# Substitutions in a minibinder against the repressor MarR

The starting design was an 85-residue helical minibinder, modelled with its first and fourth helices lying against MarR, a DNA-binding transcriptional repressor from Bacillota.

Target sequence: MLENQFHFQLLKCFNQQKRWINQRTIQIDVLPGQSKILQCLDEYGPLSPKEIGNLCIIDKSTTTSLLNKMEKMVYIEKKSQDHDKRSIQIHLTALGKEKTQLVNQICLESNQVLLQGLSKKEQQEIIYLLKQINNTLEKENVHGNTK

Starting binder: SSPADRAEEQFDAVHEIIKDFLGSDQSSPANREEFRRRMRAVFATPEDRRIFRENISDESRETVAEMLDLLPPDLKEFYEDLIAQ

The binder's H15, K19, L22, M67 and L70 gathered on and around the target helix carrying I26, while F11 and T63 lay against the adjoining loop at target L31 and P32. Charged pairs flanked this patch: binder E8 and D12 with target K69, binder K19 with target D29, and binder E66 with target K18.

All structures here were computed, so every effect on binding is a prediction rather than a measurement. Substitutions always refer to the binder.

## D12P and E66H

D12 paired with target K69, and E66 paired with target K18 while resting on P32. Predicted recognition of MarR was far poorer than in the starting design, which remained the running best. H66 still touched P32, but both salt bridges vanished. Losing these acids was the likely cost, and proline may also have distorted the first helix.

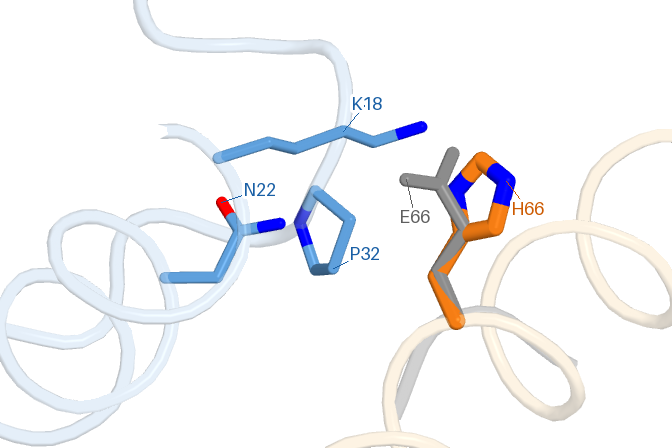
E66H beside target K18, N22 and P32, with the old side chain gray, the new one orange and target residues blue. Throughout, dashed lines are the polar contacts of just the one model drawn; the text goes by what most predictions agree on, which may be fewer bonds.

## H15Y, M67T and D69Q

H15 lay on target I26, D29 and L31, M67 covered I26 and P32, and D69 made a backbone hydrogen bond to R19. This mutant was expected to weaken the complex greatly. Y15 added hydrogen bonds and Q69 kept the backbone contact, but T67 scarcely reached the target, and binder E8 and F11 lost their holds on K69 and L31. The new bonds apparently could not repay those losses.

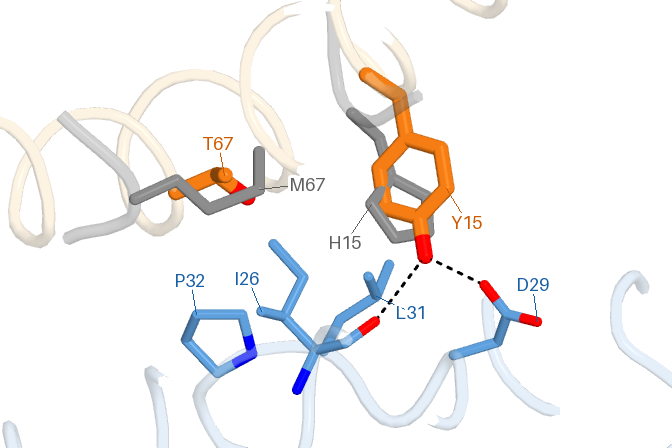
H15Y and M67T with target I26, D29, L31 and P32.

## D12E, L22H and L70Y

D12 paired with target K69, L22 touched I26, and L70 lay across R19, N22 and Q23. Against the running best, predicted binding was far inferior. No reliable placement emerged, so contacts could not explain the result, though exchanging leucines for polar rings may have spoiled the fit.

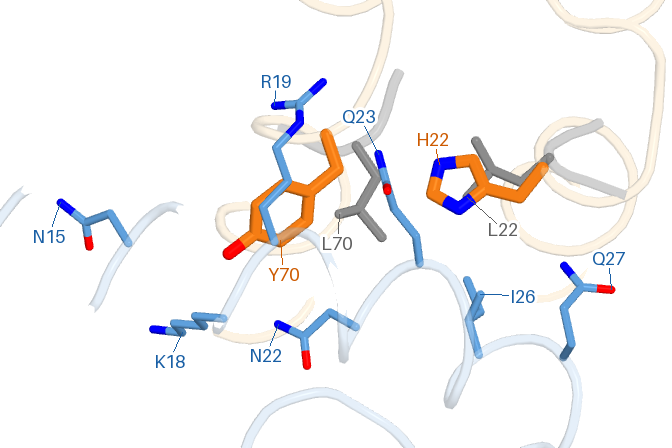
L70Y and L22H near target R19, N22, Q23 and I26.

## E8Y, E59I and L70Y

E8 paired with target K69, E59 rested on S65 and L66, and L70 on R19, N22 and Q23. Modelled recognition was much poorer than in the running best. Again the binder found no convincing position. L70Y, shared with the previous mutant, was a suspect but was never tested alone.

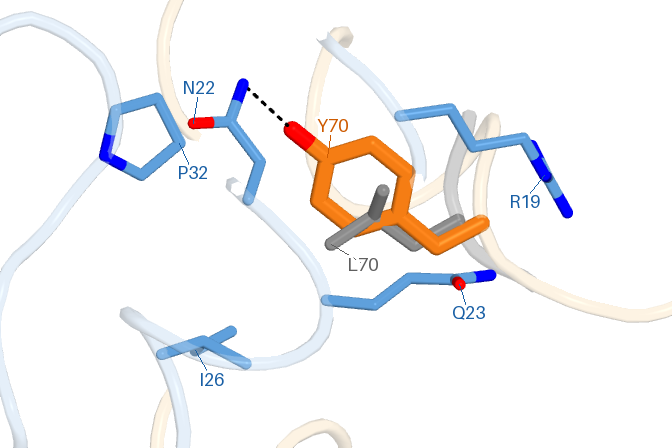
L70Y with target R19, N22, Q23, I26 and P32.

## E8D and E16K

E8 formed a salt bridge with target K69, whereas E16 sat close to the like charge of target D29. The pair was expected to strengthen the complex, and both were carried forward in the new running best. D8 only grazed target K72, and K16 made no lasting contact. Elsewhere, binder D12 reached K72, and binder S57 and E59 hydrogen-bonded to target S65. Relief of the repulsion with D29 was a plausible cause, although the two substitutions were not separated.

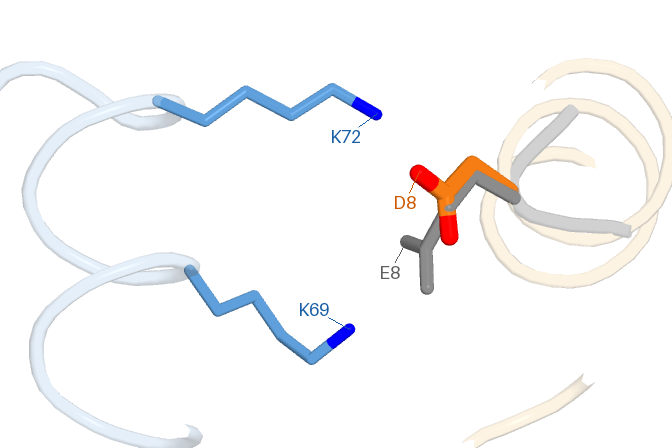
E8D with target K69 and K72.

## S60A and T63H

In the running best, S60 hydrogen-bonded to target K69 and T63 rested on P32. Computed binding of this mutant was far inferior. A60 lost its contact, while H63 touched target L31 and bonded to the backbone of P32. Binder H15 slipped off target D29, hinting that the larger ring crowded the loop, but the missing serine could also have mattered.

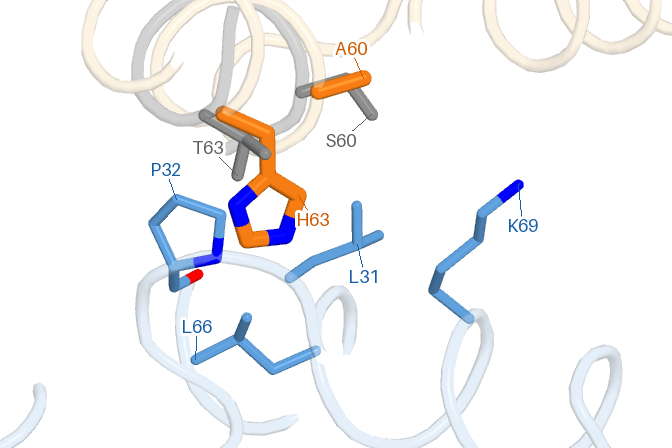
T63H and S60A with target L31, P32, L66 and K69.

## K19L, M67Y and L70P

K19 lay along target I26 and Q27 and paired with D29, M67 covered I26 and P32, and L70 covered R19, N22 and Q23. Predicted recognition fell far below the running best. Without a dependable model of the complex, the cause stayed uncertain, but a salt bridge had been removed and proline suits helices poorly.

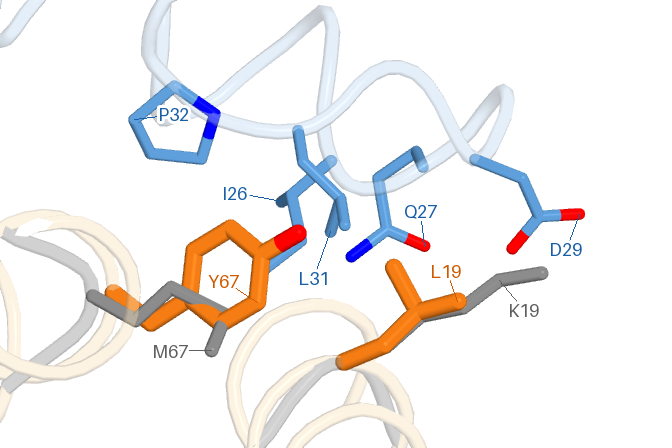
K19L and M67Y, laid onto the earlier design's pose, with target I26, Q27, D29, L31 and P32.

## I18F and D69N

I18 only brushed target I26, and D69 bonded to R19 through its backbone. These substitutions were expected to weaken the complex. F18 and N69 made the same contacts as before, leaving the decline unexplained.

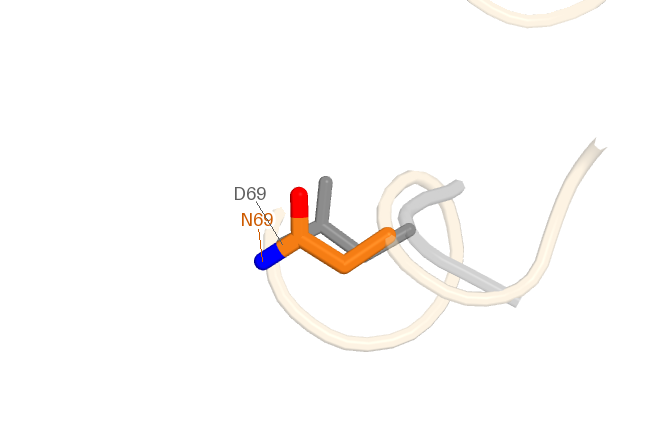
D69N, with no target residue near enough to be drawn.

## K19I and S60E

K19 contacted target I26, Q27 and D29, and S60 bonded to K69. Set against the running best, modelled binding was much inferior. E60 gained a salt bridge with K69, but I19 kept only I26, and binder H15 left D29. A short, branched side chain probably could not replace lysine's combination of reach and charge.

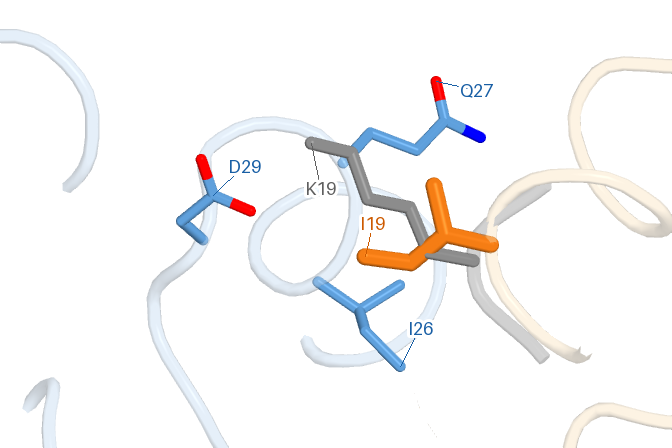
K19I with target I26, Q27 and D29.

## I18V and E59Y

I18 was marginal to target I26, while E59 touched T62, S65 and L66 and hydrogen-bonded to S65. Predicted recognition was about equal to that of the running best, so neither was kept. V18 remained marginal. Y59 spread over target S65, L66 and K69 and bonded to the backbone of P32. Binder D8 and D12 gained salt bridges, but S57 and S60 lost hydrogen bonds, perhaps an even trade.

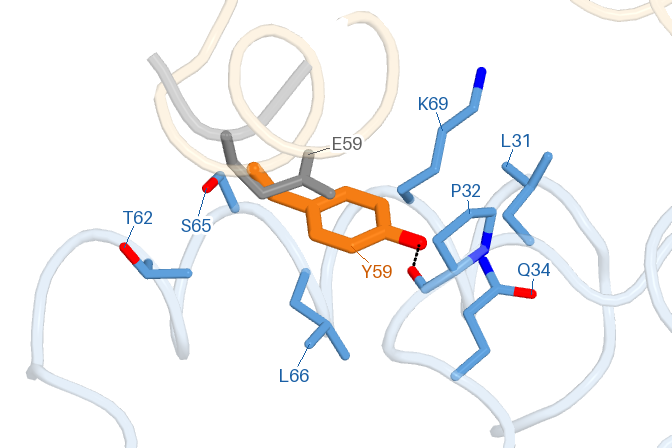
E59Y with target P32, S65, L66 and K69.

## P46A, E59Y and T63A

P46, in the third helix, had no stable target contact; E59 lay on target T62, S65 and L66, and T63 on P32. This mutant was expected to strengthen the complex and became the running best, with all three substitutions kept. Y59 reproduced its contacts from the previous mutant, A63 scarcely met P32, and A46 stayed off the target. Since tyrosine had brought no gain alongside I18V, the alanines may have contributed, perhaps by making room near the loop or steadying the third helix.

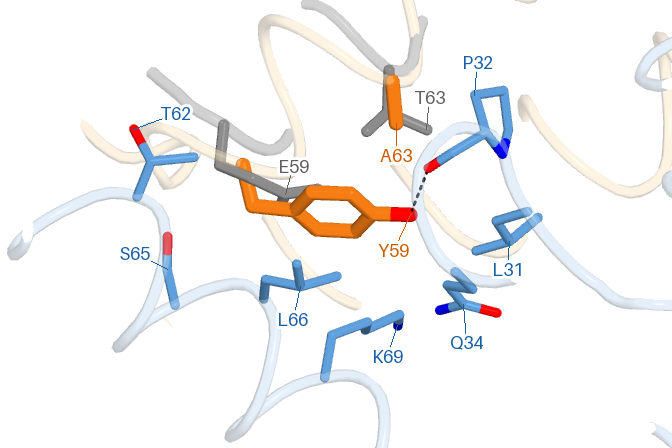
E59Y and T63A with target L31, P32, S65, L66 and K69.

## H15S, K19V and L70E

H15 and K19 converged on target I26 and D29, and L70 lay on R19, N22 and Q23. Predicted binding was far inferior to the running best. E70 gained a salt bridge with R19 and a hydrogen bond to Q23. However, S15 and V19 abandoned D29, and binder L22 and M67 came off I26. Uncovering that isoleucine probably cost more than the polar contacts returned.

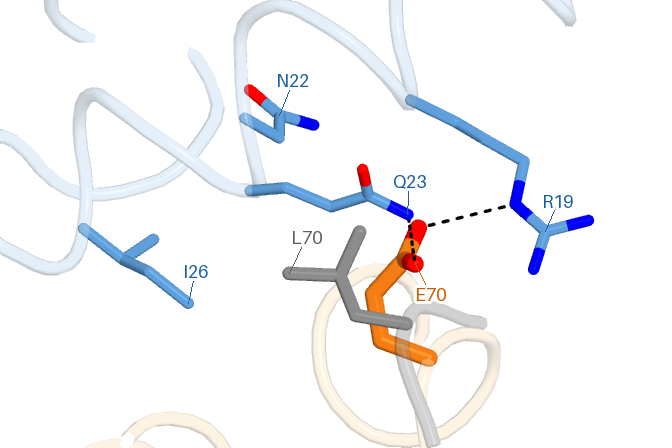
L70E with target R19, N22, Q23 and I26.

## D58N and L70F

D58 hydrogen-bonded to target S61 near the like-charged D59, and L70 occupied its patch on R19, N22 and Q23. Computed recognition was poorer than in the running best. N58 kept the hydrogen bond and F70 touched the same residues, but binder E66 lost its packing against target K18. The ring may have nudged the fourth helix.

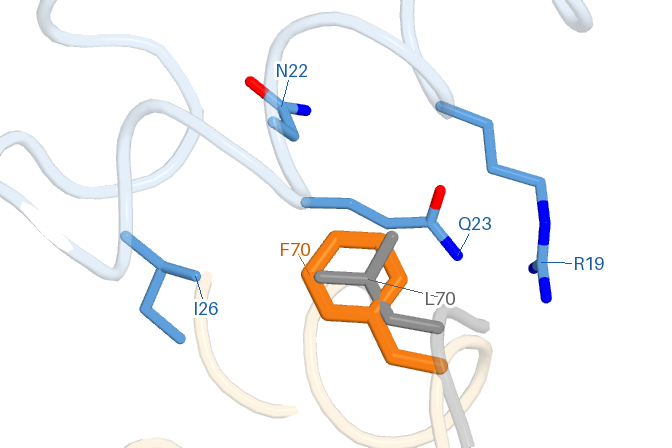
L70F with target R19, N22, Q23 and I26.

## D58N and Y59F

D58 bonded to target S61, and Y59 lay over S65, L66 and K69 while bonding to the backbone of P32. The pair was expected to leave the complex essentially unchanged and was not kept. N58 retained S61 and touched T62. F59 lost the bond to P32 but added contact with L31 and Q34, suggesting that the hydroxyl was dispensable. The result also pointed to L70F as the previous mutant's likelier liability.

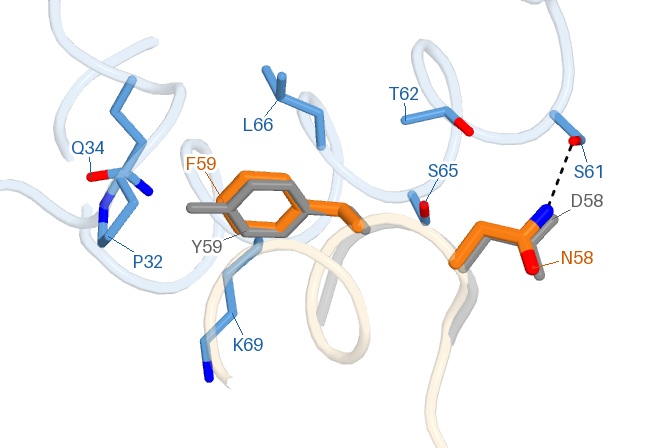
Y59F and D58N with target P32, Q34, S61, T62, S65, L66 and K69.

## D58N, A63Y and L70I

D58 bonded to target S61, A63 skimmed P32, and L70 covered R19, N22 and Q23. Modelled binding was far inferior to the running best. Y63 pressed against L31 and P32, I70 lost N22, N58 lost S61, and binder Y59 lost its backbone bond to target S65. Bulk at 63 or branching at 70 may have displaced the helix.

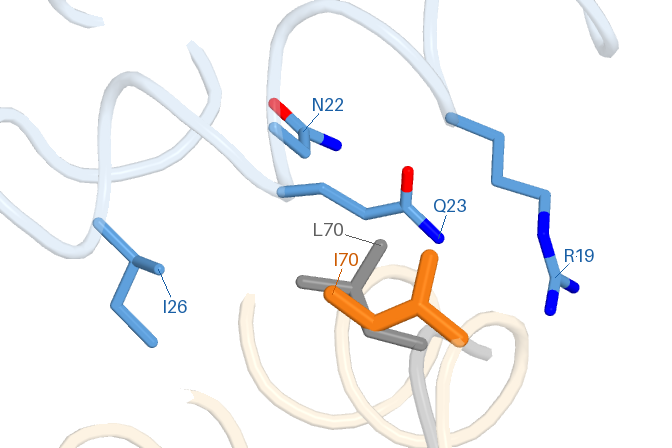
L70I with target R19, N22, Q23 and I26.

## D8E and E66D

D8 paired with target K69 and K72, while E66 paired with K18, bonded to N22 and touched P32. Predicted recognition matched the running best, which was retained. E8 kept K69, and D66 kept K18 and P32. Charge seemed to matter more here than side-chain length.

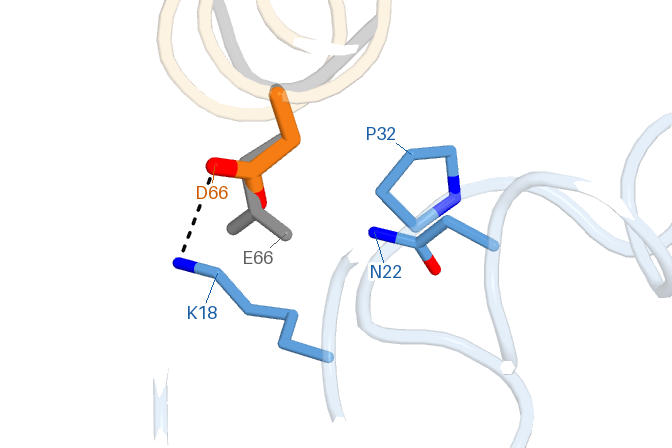
E66D with target K18, N22 and P32.

## What MarR wants from a binder

The best design carried E8D, E16K, P46A, E59Y and T63A, and was predicted to bind far better than the start, with a confidently modelled interface.

Final binder: SSPADRADEQFDAVHKIIKDFLGSDQSSPANREEFRRRMRAVFATAEDRRIFRENISDYSREAVAEMLDLLPPDLKEFYEDLIAQ

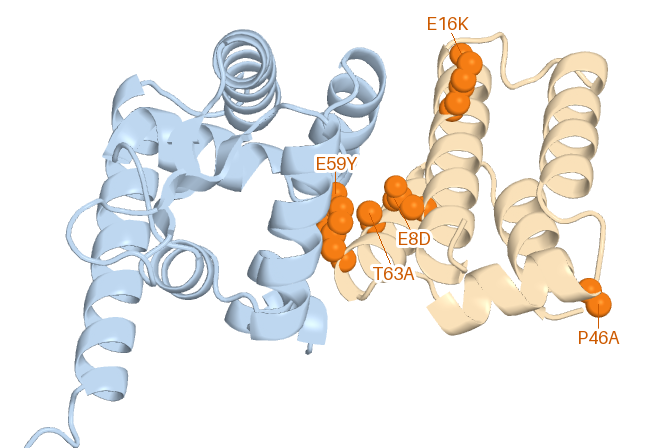
The final complex, with the target pale blue, the binder pale orange and side chains that differ from the start as orange spheres.

Because substitutions always came in groups, each positional preference was an inference. The predictions favored keeping target I26, L31 and P32 covered by binder F11, H15, L22 and M67. They favored lysine at binder position 19, reaching target D29, and leucine at 70, against target R19, N22 and Q23. Every mutant replacing either fared worse.

Around that center, the models favored acids at binder positions 8, 12 and 66, facing target K69, K72 and K18, and lysine over glutamate at 16, near target D29. Either aromatic ring tried at 59 was accommodated over target S65 and L66, provisionally best paired with a small residue at 63. The predictions argued against bulk at 63, prolines in the contacting helices, and giving up central packing for extra polar bonds.